A methionine sits among leucine and glutamate side chains on a helical face of our target, a DUF2564 domain-containing protein. Across this mix of greasy and charged surface lies a nanobody of 113 residues.

Target sequence: MTTRYDSSLQSQNSVSQAQNAVEKLHNAVSSALSHPTGQMIEQAHNRLAHTEQAVRQAGLAENRQAVELAEEMLAEEKSRLASLTSEEGKSNS

Starting nanobody: EVQLVESGGGVVQPGGSLRLSCVASRITSSSKYRAWYRQTPGNQRDWLATITRRGRTAYADSVKGRFTVSRDNAKNTVYLQMNSLRPEDTALYYCRDNSNDYWGQGTLVTVSS

The predicted pose of the binder on its target:
Amino acid sequence: MTTRYDSSLQSQNSVSQAQNAVEKLHNAVSSALSHPTGQMIEQAHNRLAHTEQAVRQAGLAENRQAVELAEEMLAEEKSRLASLTSEEGKSNS
Amino acid sequence: EVQLVESGGGVVQPGGSLRLSCVASRITSSSKYRAWYRQTPGNQRDWLATITRRGRTAYADSVKGRFTVSRDNAKNTVYLQMNSLRPEDTALYYCRDNSNDYWGQGTLVTVSS
């Protein structure tokens, strides 16, 4: 998903975009954990990359509480997804 | 599975107030965050506010200063107090908990003269 902002103005939606992205990431990671196919894992990684971009873009926003919460949520989802990738690698070894 | 029920929506005039409720069927140890979203026809759901189990809060810029999220742990309930309502706040309001994978029915808020 493309992060949208108005280049002539400081985006007031960057924090909301990050929070929405983390929610969608949570769903994608949960789906991959429940149904760990290559397609679902790939889709979860793609969602992770988009979410990392969105959270990075929100990182300097004045709304510090919302930014910090989004960063914590992202770290949790990243850890959840990494555990699935690690488990799959061990199974194939 | 945790079920969440949203309630408290209604019709109010601009400048009015409403309090929404989000009641959970049970407490689980995996519940860390509960959040409010809203959706208008033809648009995706937008995040509004989050409250953590310990009471940390965060708000979307569009509602900061007007909306307040709070929780009553004894009742497994999170509230959204909405003040200074505007016609653009008209939407279907949803509650999510991080331990829940499904959207509920939502509760409709209509702000009109």

Every structure here is a model, and every gain, loss or tie is a computed estimate, not a measurement. Residues are numbered sequentially along each chain, without an antibody numbering scheme. Substitutions are always in the nanobody, and each variant is built on and compared with the reference, the best design so far.

## Y33K, T57S and N98L

In CDR1, Y33 rests on target L69 and M73. T57 in CDR2 grazes target Q65, and the backbone of N98 in CDR3 hydrogen-bonds to target H26. Do Y33K, T57S and N98L together impair binding?

Result: Yes, predicted binding is severely impaired. No reliable pose emerges, and the three substitutions can't be separated.

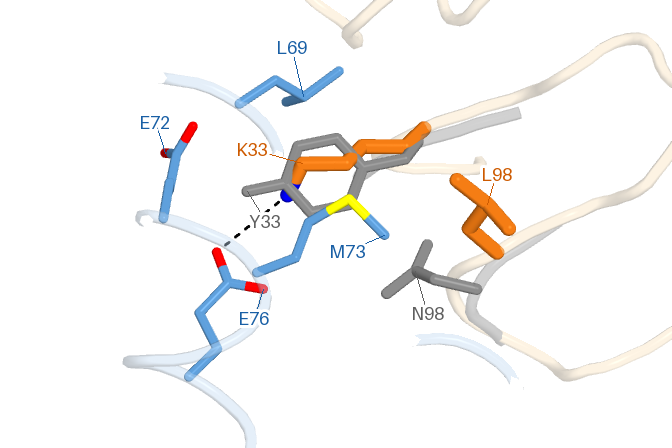
Y33K and N98L near target L69, E72, M73 and E76, with old side chains gray, new ones orange and target residues blue. These views use one predicted model apiece and draw its polar contacts as dashes; the text counts only contacts that most of the models share.

## T52L, T57Y and D101S

T52 in CDR2 brushes target L69, T57 brushes Q65, and D101 in CDR3 brushes target H26 and S30. Is the T52L, T57Y, D101S variant a gain, a loss or neutral?

Result: A predicted loss. L52 now packs against target L69, while Y57 and S101 make only glancing contacts. These changes don't explain the decline.

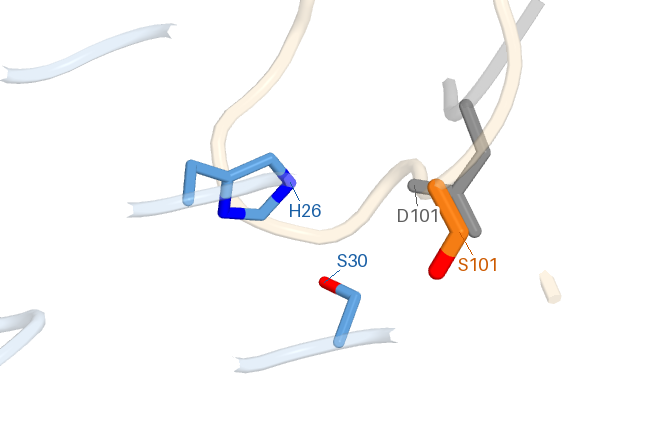
D101S beside target H26 and S30.

## Y33D

Y33D swaps the ring lying on target L69 and M73 for a short acid. Would dropping it from the panel mean missing a better binder?

Result: No, drop it; predicted binding declines steeply. The model finds no convincing pose. Aspartate probably covers the hydrophobic patch poorly, and it brings negative charge near target E72 and E76.

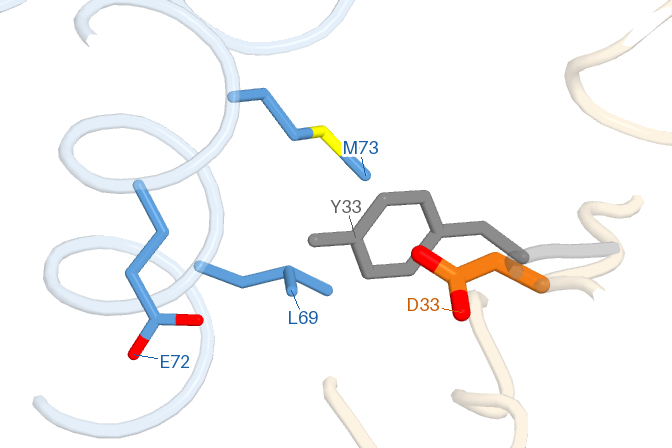
Y33D laid onto the earlier design's pose, near target L69, E72 and M73.

## D101Y

D101 makes only light contact with target H26 and S30. Where does D101Y stand relative to the reference?

Result: Ahead in predicted binding, so it becomes the reference. Y101 packs against target N27, S30 and S31. These small polar residues likely leave room for a broad ring to lie along the helix.

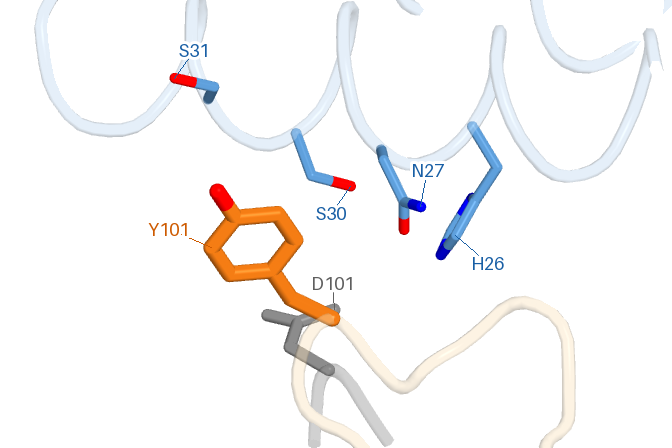
D101Y with target H26, N27, S30 and S31.

## T52S

T52 just reaches target L69, and T52S removes a single methyl group. Would binding suffer?

Result: Yes, it is predicted to suffer greatly. S52 has no stable contact, and the pose shifts. Framework W47 loses its backbone hydrogen bond to target N20 and settles on V15 and S16, while Y33 regains a contact with L69 that the reference lacks. Threonine may help shape CDR2, since its slight contact hardly explains such a drop.

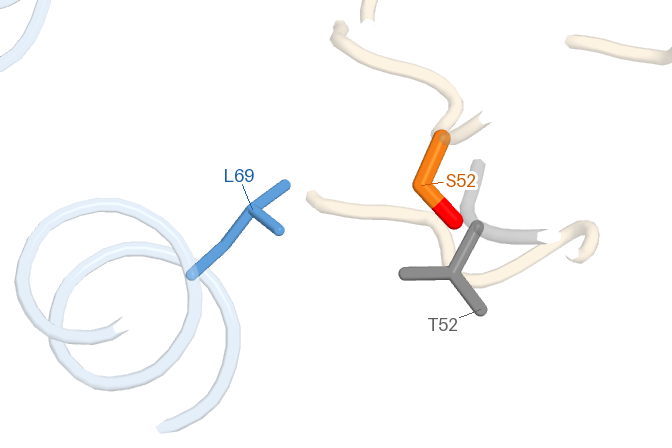
T52S near target L69.

## Y33W, R56V and Y101H

In the reference, Y33 lies on target M73, R56 in CDR2 forms a salt bridge with target E72, and Y101 covers target N27, S30 and S31. Do Y33W, R56V and Y101H improve binding, or are they a liability?

Result: A major liability, by prediction. No trustworthy pose remains. Valine cannot make the salt bridge, but any of the three could be responsible.

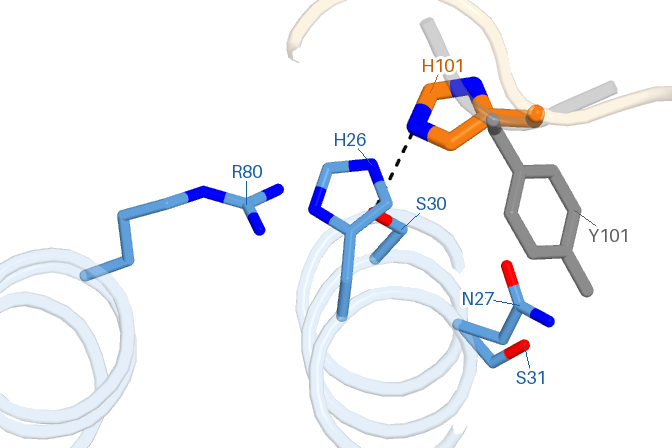
Y101H among target H26, N27, S30, S31 and R80.

## Y33I, R56N and N100S

Y33 contacts target M73, R56 pairs with E72, and the backbone of N100 in CDR3 hydrogen-bonds to target H26. Do Y33I, R56N and N100S impair binding?

Result: Yes, heavily, in the prediction. Again there is no dependable pose. Like the previous variant, this one alters both Y33 and R56, so their roles stay entangled.

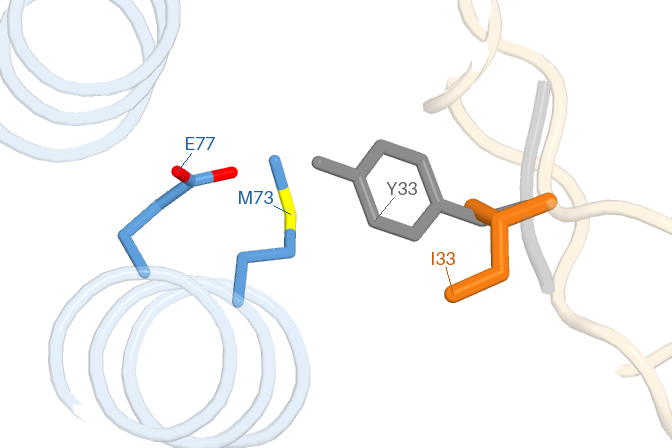
Y33I laid onto the earlier design's pose, near target M73 and E77.

## R54K

R54 in CDR2 has no lasting contact with the target. Is R54K a gain, a loss or neutral?

Result: Neutral in predicted binding, and the reference stays. K54 makes no lasting contact either. Keeping the same charge outside the interface probably changes little.

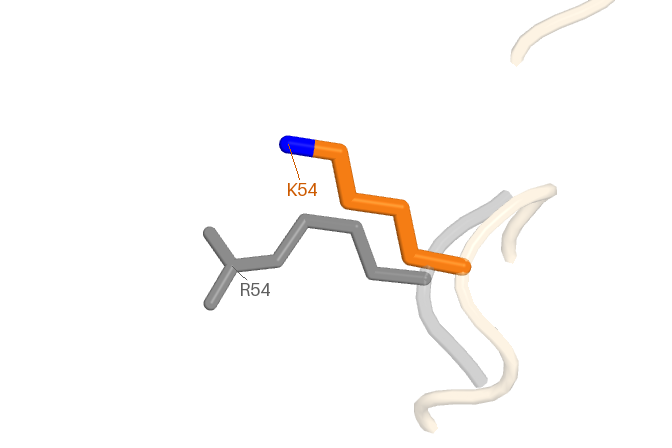
R54K, with no target residue close enough to draw.

## Y33R

Y33R replaces the ring on target M73 with a long, positive side chain. Would skipping it mean missing a better binder?

Result: Yes, keep it; it is predicted to bind better and becomes the reference. R33 still packs on M73 and adds a salt bridge with target E76. Arginine likely fits because its hydrocarbon stem covers the methionine while its tip reaches the acid.

The pose also shifts. Nanobody Y37, W47 and S62 gain hydrogen bonds to target Q19, S16 and Q12, respectively. Nanobody K32 stops packing on E76, A58 leaves A66, and W47 loses its bond to N20.

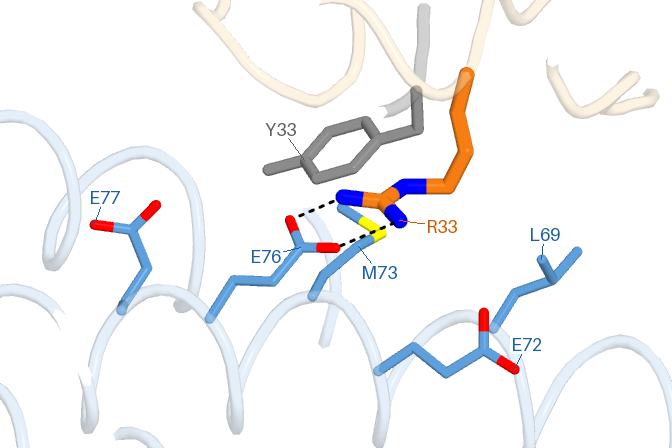
Y33R with target L69, E72, M73, E76 and E77.

## S30R, R33Y and R96W

The nanobody's S30, in CDR1, has no steady contact. R33 engages target M73 and E76, and R96 in CDR3 forms a salt bridge with target E23. Where does the S30R, R33Y, R96W variant stand?

Result: Ahead of the reference in the prediction, and all three substitutions carry forward. W96 packs on target E23, H26 and M73, Y33 returns to L69 and M73, and R30 stays out of contact. The pose shifts again, shedding the three hydrogen bonds just gained. Framework Y37 now packs on target E23, while Q44 and D46 hydrogen-bond to K24 and N20.

Tryptophan plausibly helps by spanning two helices, though this variant alone can't assign credit.

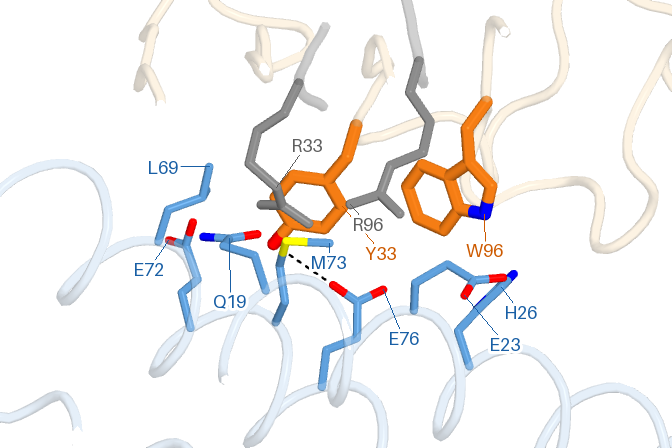
R33Y and R96W with target E23, H26, L69, M73 and E76.

## A58L

A58 in CDR2 sits against target Q65 and A66. With A58L, would binding suffer?

Result: Yes, the predicted loss is large. L58 packs on target A66 and L69, and nanobody Y37 and W47 find new contacts. However, the hydrogen bonds from D46 to target N20 and from Y59 to target N63 disappear, as does W47's packing on A66. Leucine is probably too bulky for this close approach.

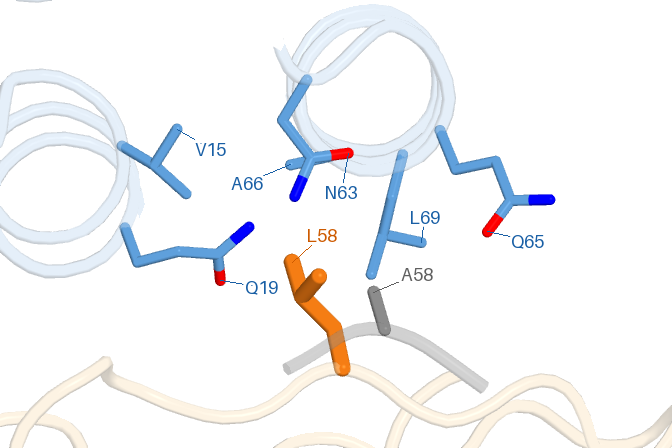
A58L near target N63, Q65, A66 and L69.

## K32I, T57S and W96R

K32 in CDR1 packs against target E76 and pairs with its charge. T57 skims target Q65, and W96 covers E23, H26 and M73. Are K32I, T57S and W96R an improvement or a liability?

Result: A serious predicted liability. I32 only grazes E76, and S57 still skims Q65. R96 gains a salt bridge with E23 and hydrogen bonds to target H26 and N27, but leaves M73. Nanobody Y33, N98 and Y101 each lose a contact, so the new polar bonds apparently don't cover the combined losses.

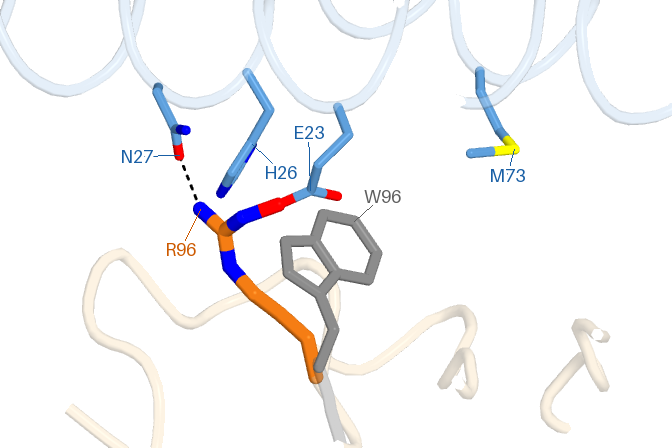
W96R with target E23, H26, N27 and M73.

## Y33L

Y33 lies across target L69 and M73. Does Y33L, hydrophobic but smaller, impair binding?

Result: Yes, predicted binding is sharply impaired. No credible pose is found. Hydrophobicity alone seems insufficient, and leucine may lack the reach of tyrosine or arginine.

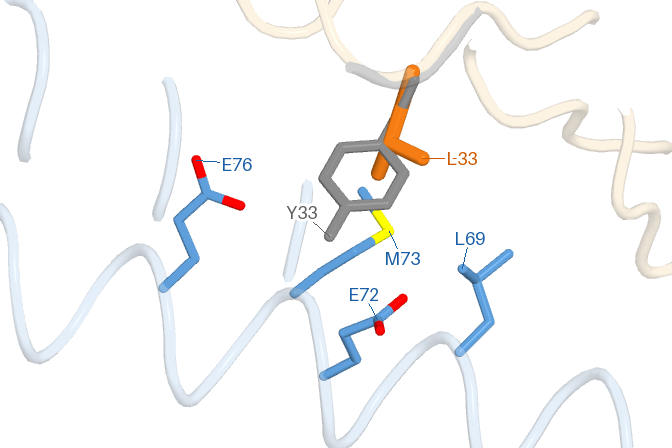
Y33L laid onto the earlier design's pose, near target L69, E72, M73 and E76.

## Y33V

Y33V puts a short, branched side chain where the ring meets target L69 and M73. Gain, loss or neutral?

Result: A large predicted loss. The model can't place this nanobody with confidence, which fits the idea that position 33 needs length.

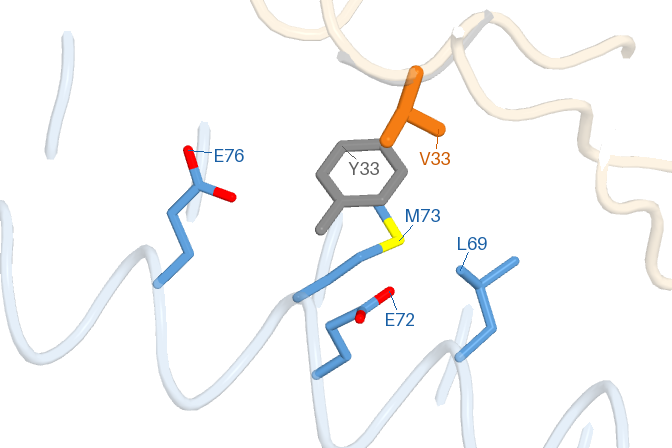
Y33V laid onto the earlier design's pose, near target L69, E72, M73 and E76.

## Y33A

Y33A trims the side chain on target L69 and M73 to a methyl group. Would leaving it out mean missing a better binder?

Result: No; predicted binding falls a long way. A33 holds no contact, the pose moves, and Y101 loses its backbone hydrogen bond to target N27. The ring may therefore help position the rest of the interface.

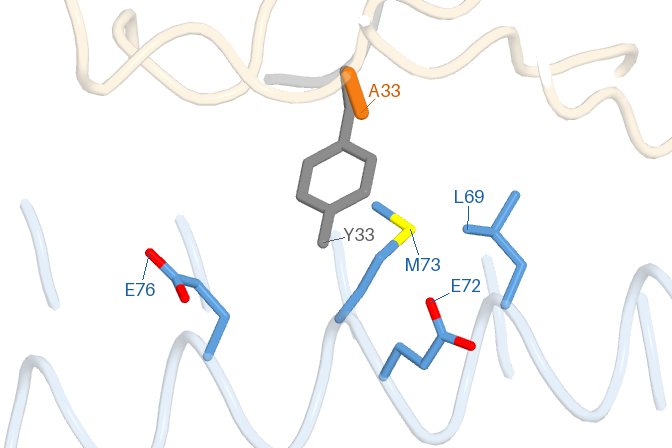
Y33A near target L69, E72, M73 and E76.

## W96R

W96 packs on target E23, H26 and M73. Where does W96R, on its own, stand?

Result: Far behind the reference in predicted binding. R96 forms a salt bridge with E23 and a hydrogen bond to target N27, but the packing is gone, along with Y101's backbone bond to N27. This isolates position 96 and suggests that broad coverage is worth more here than a charge pair.

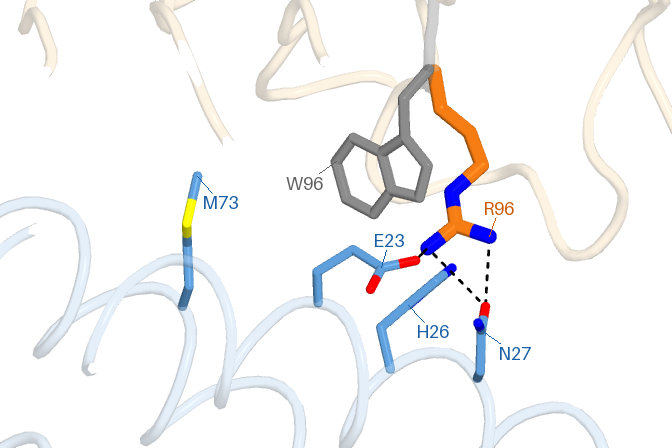
W96R alone, with target E23, H26, N27 and M73.

## R56S, Y59F and W96Q

R56 pairs with target E72, the backbone of Y59 in CDR2 bonds to target N63, and W96 spans E23, H26 and M73. With R56S, Y59F and W96Q, would binding suffer?

Result: Yes, severely, according to the model. F59 keeps its backbone bond, which needs no hydroxyl. S56 and Q96 both fall out of steady contact, and Y101 loses its backbone bond to target N27. The missing salt bridge and packing are likely causes, in unknown shares.

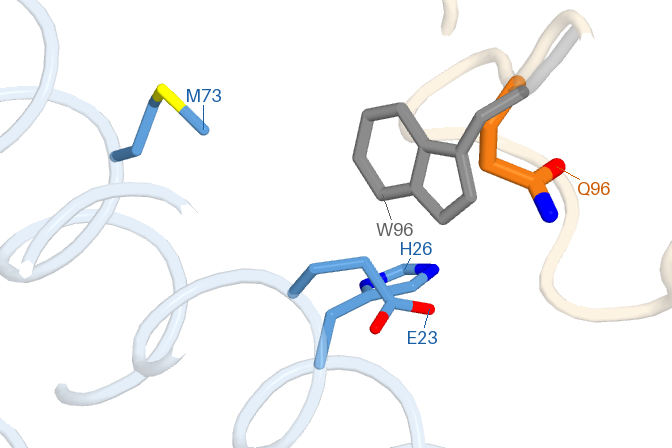
W96Q near target E23, H26 and M73.

## K32I, W96R and N98I

K32 pairs with target E76, W96 covers E23, H26 and M73, and N98's backbone bonds to H26. Do K32I, W96R and N98I improve binding, or are they a liability?

Result: They are predicted to be a heavy liability. In a shifted pose, I32 packs on H26, I98 packs on E23 and H26, and R96 forms a salt bridge with E23. Nanobody W47, T52 and T57 gain contacts while Y33, Y37 and Q44 lose some. W96R is costly even alone, so the isoleucines' effects remain unclear.

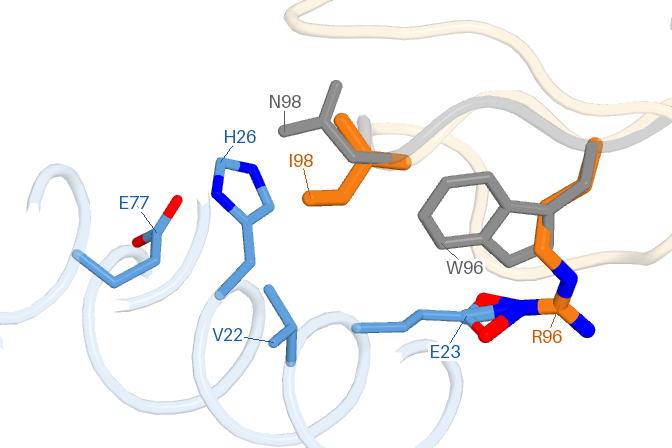
N98I and W96R near target V22, E23, H26 and E77, with the old binder laid onto the new pose.

## What this target wants

The best design carries S30R, R96W and D101Y. It is predicted to bind far better than the start, with a confidently modelled interface.

Final nanobody: EVQLVESGGGVVQPGGSLRLSCVASRITSRSKYRAWYRQTPGNQRDWLATITRRGRTAYADSVKGRFTVSRDNAKNTVYLQMNSLRPEDTALYYCWDNSNYYWGQGTLVTVSS

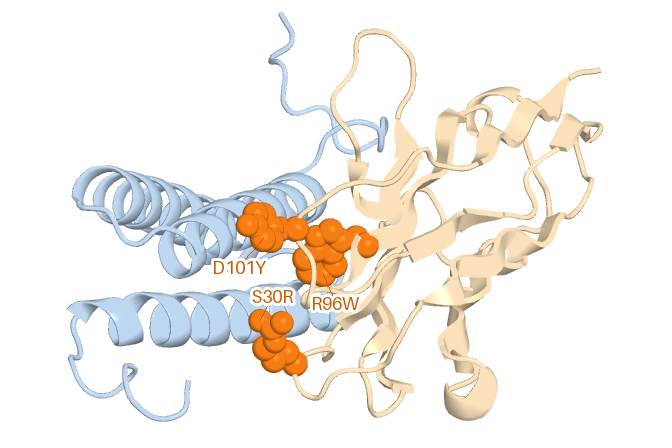
The final complex, with the target pale blue, the nanobody pale orange and side chains that differ from the start as orange spheres.

The predictions favor large side chains at three nanobody positions. Tryptophan at 96 covers target E23, H26 and M73, and tyrosine at 101 lies along target N27, S30 and S31. Position 33 needs to reach target M73, with tyrosine or, in an earlier background, arginine. Nothing shows that the nanobody's R30 contributes.

Around this core, the models favor keeping K32 and R56 positive, opposite target E76 and E72, though neither is tested alone. Framework Y37, Q44, D46, W47, D61 and W103 extend the interface, joined by backbone hydrogen bonds from Y59, N98 and N100.

The predictions argue against short or acidic side chains at 33, serine at 52, leucine in place of the small A58, and giving up W96's packing for a salt bridge.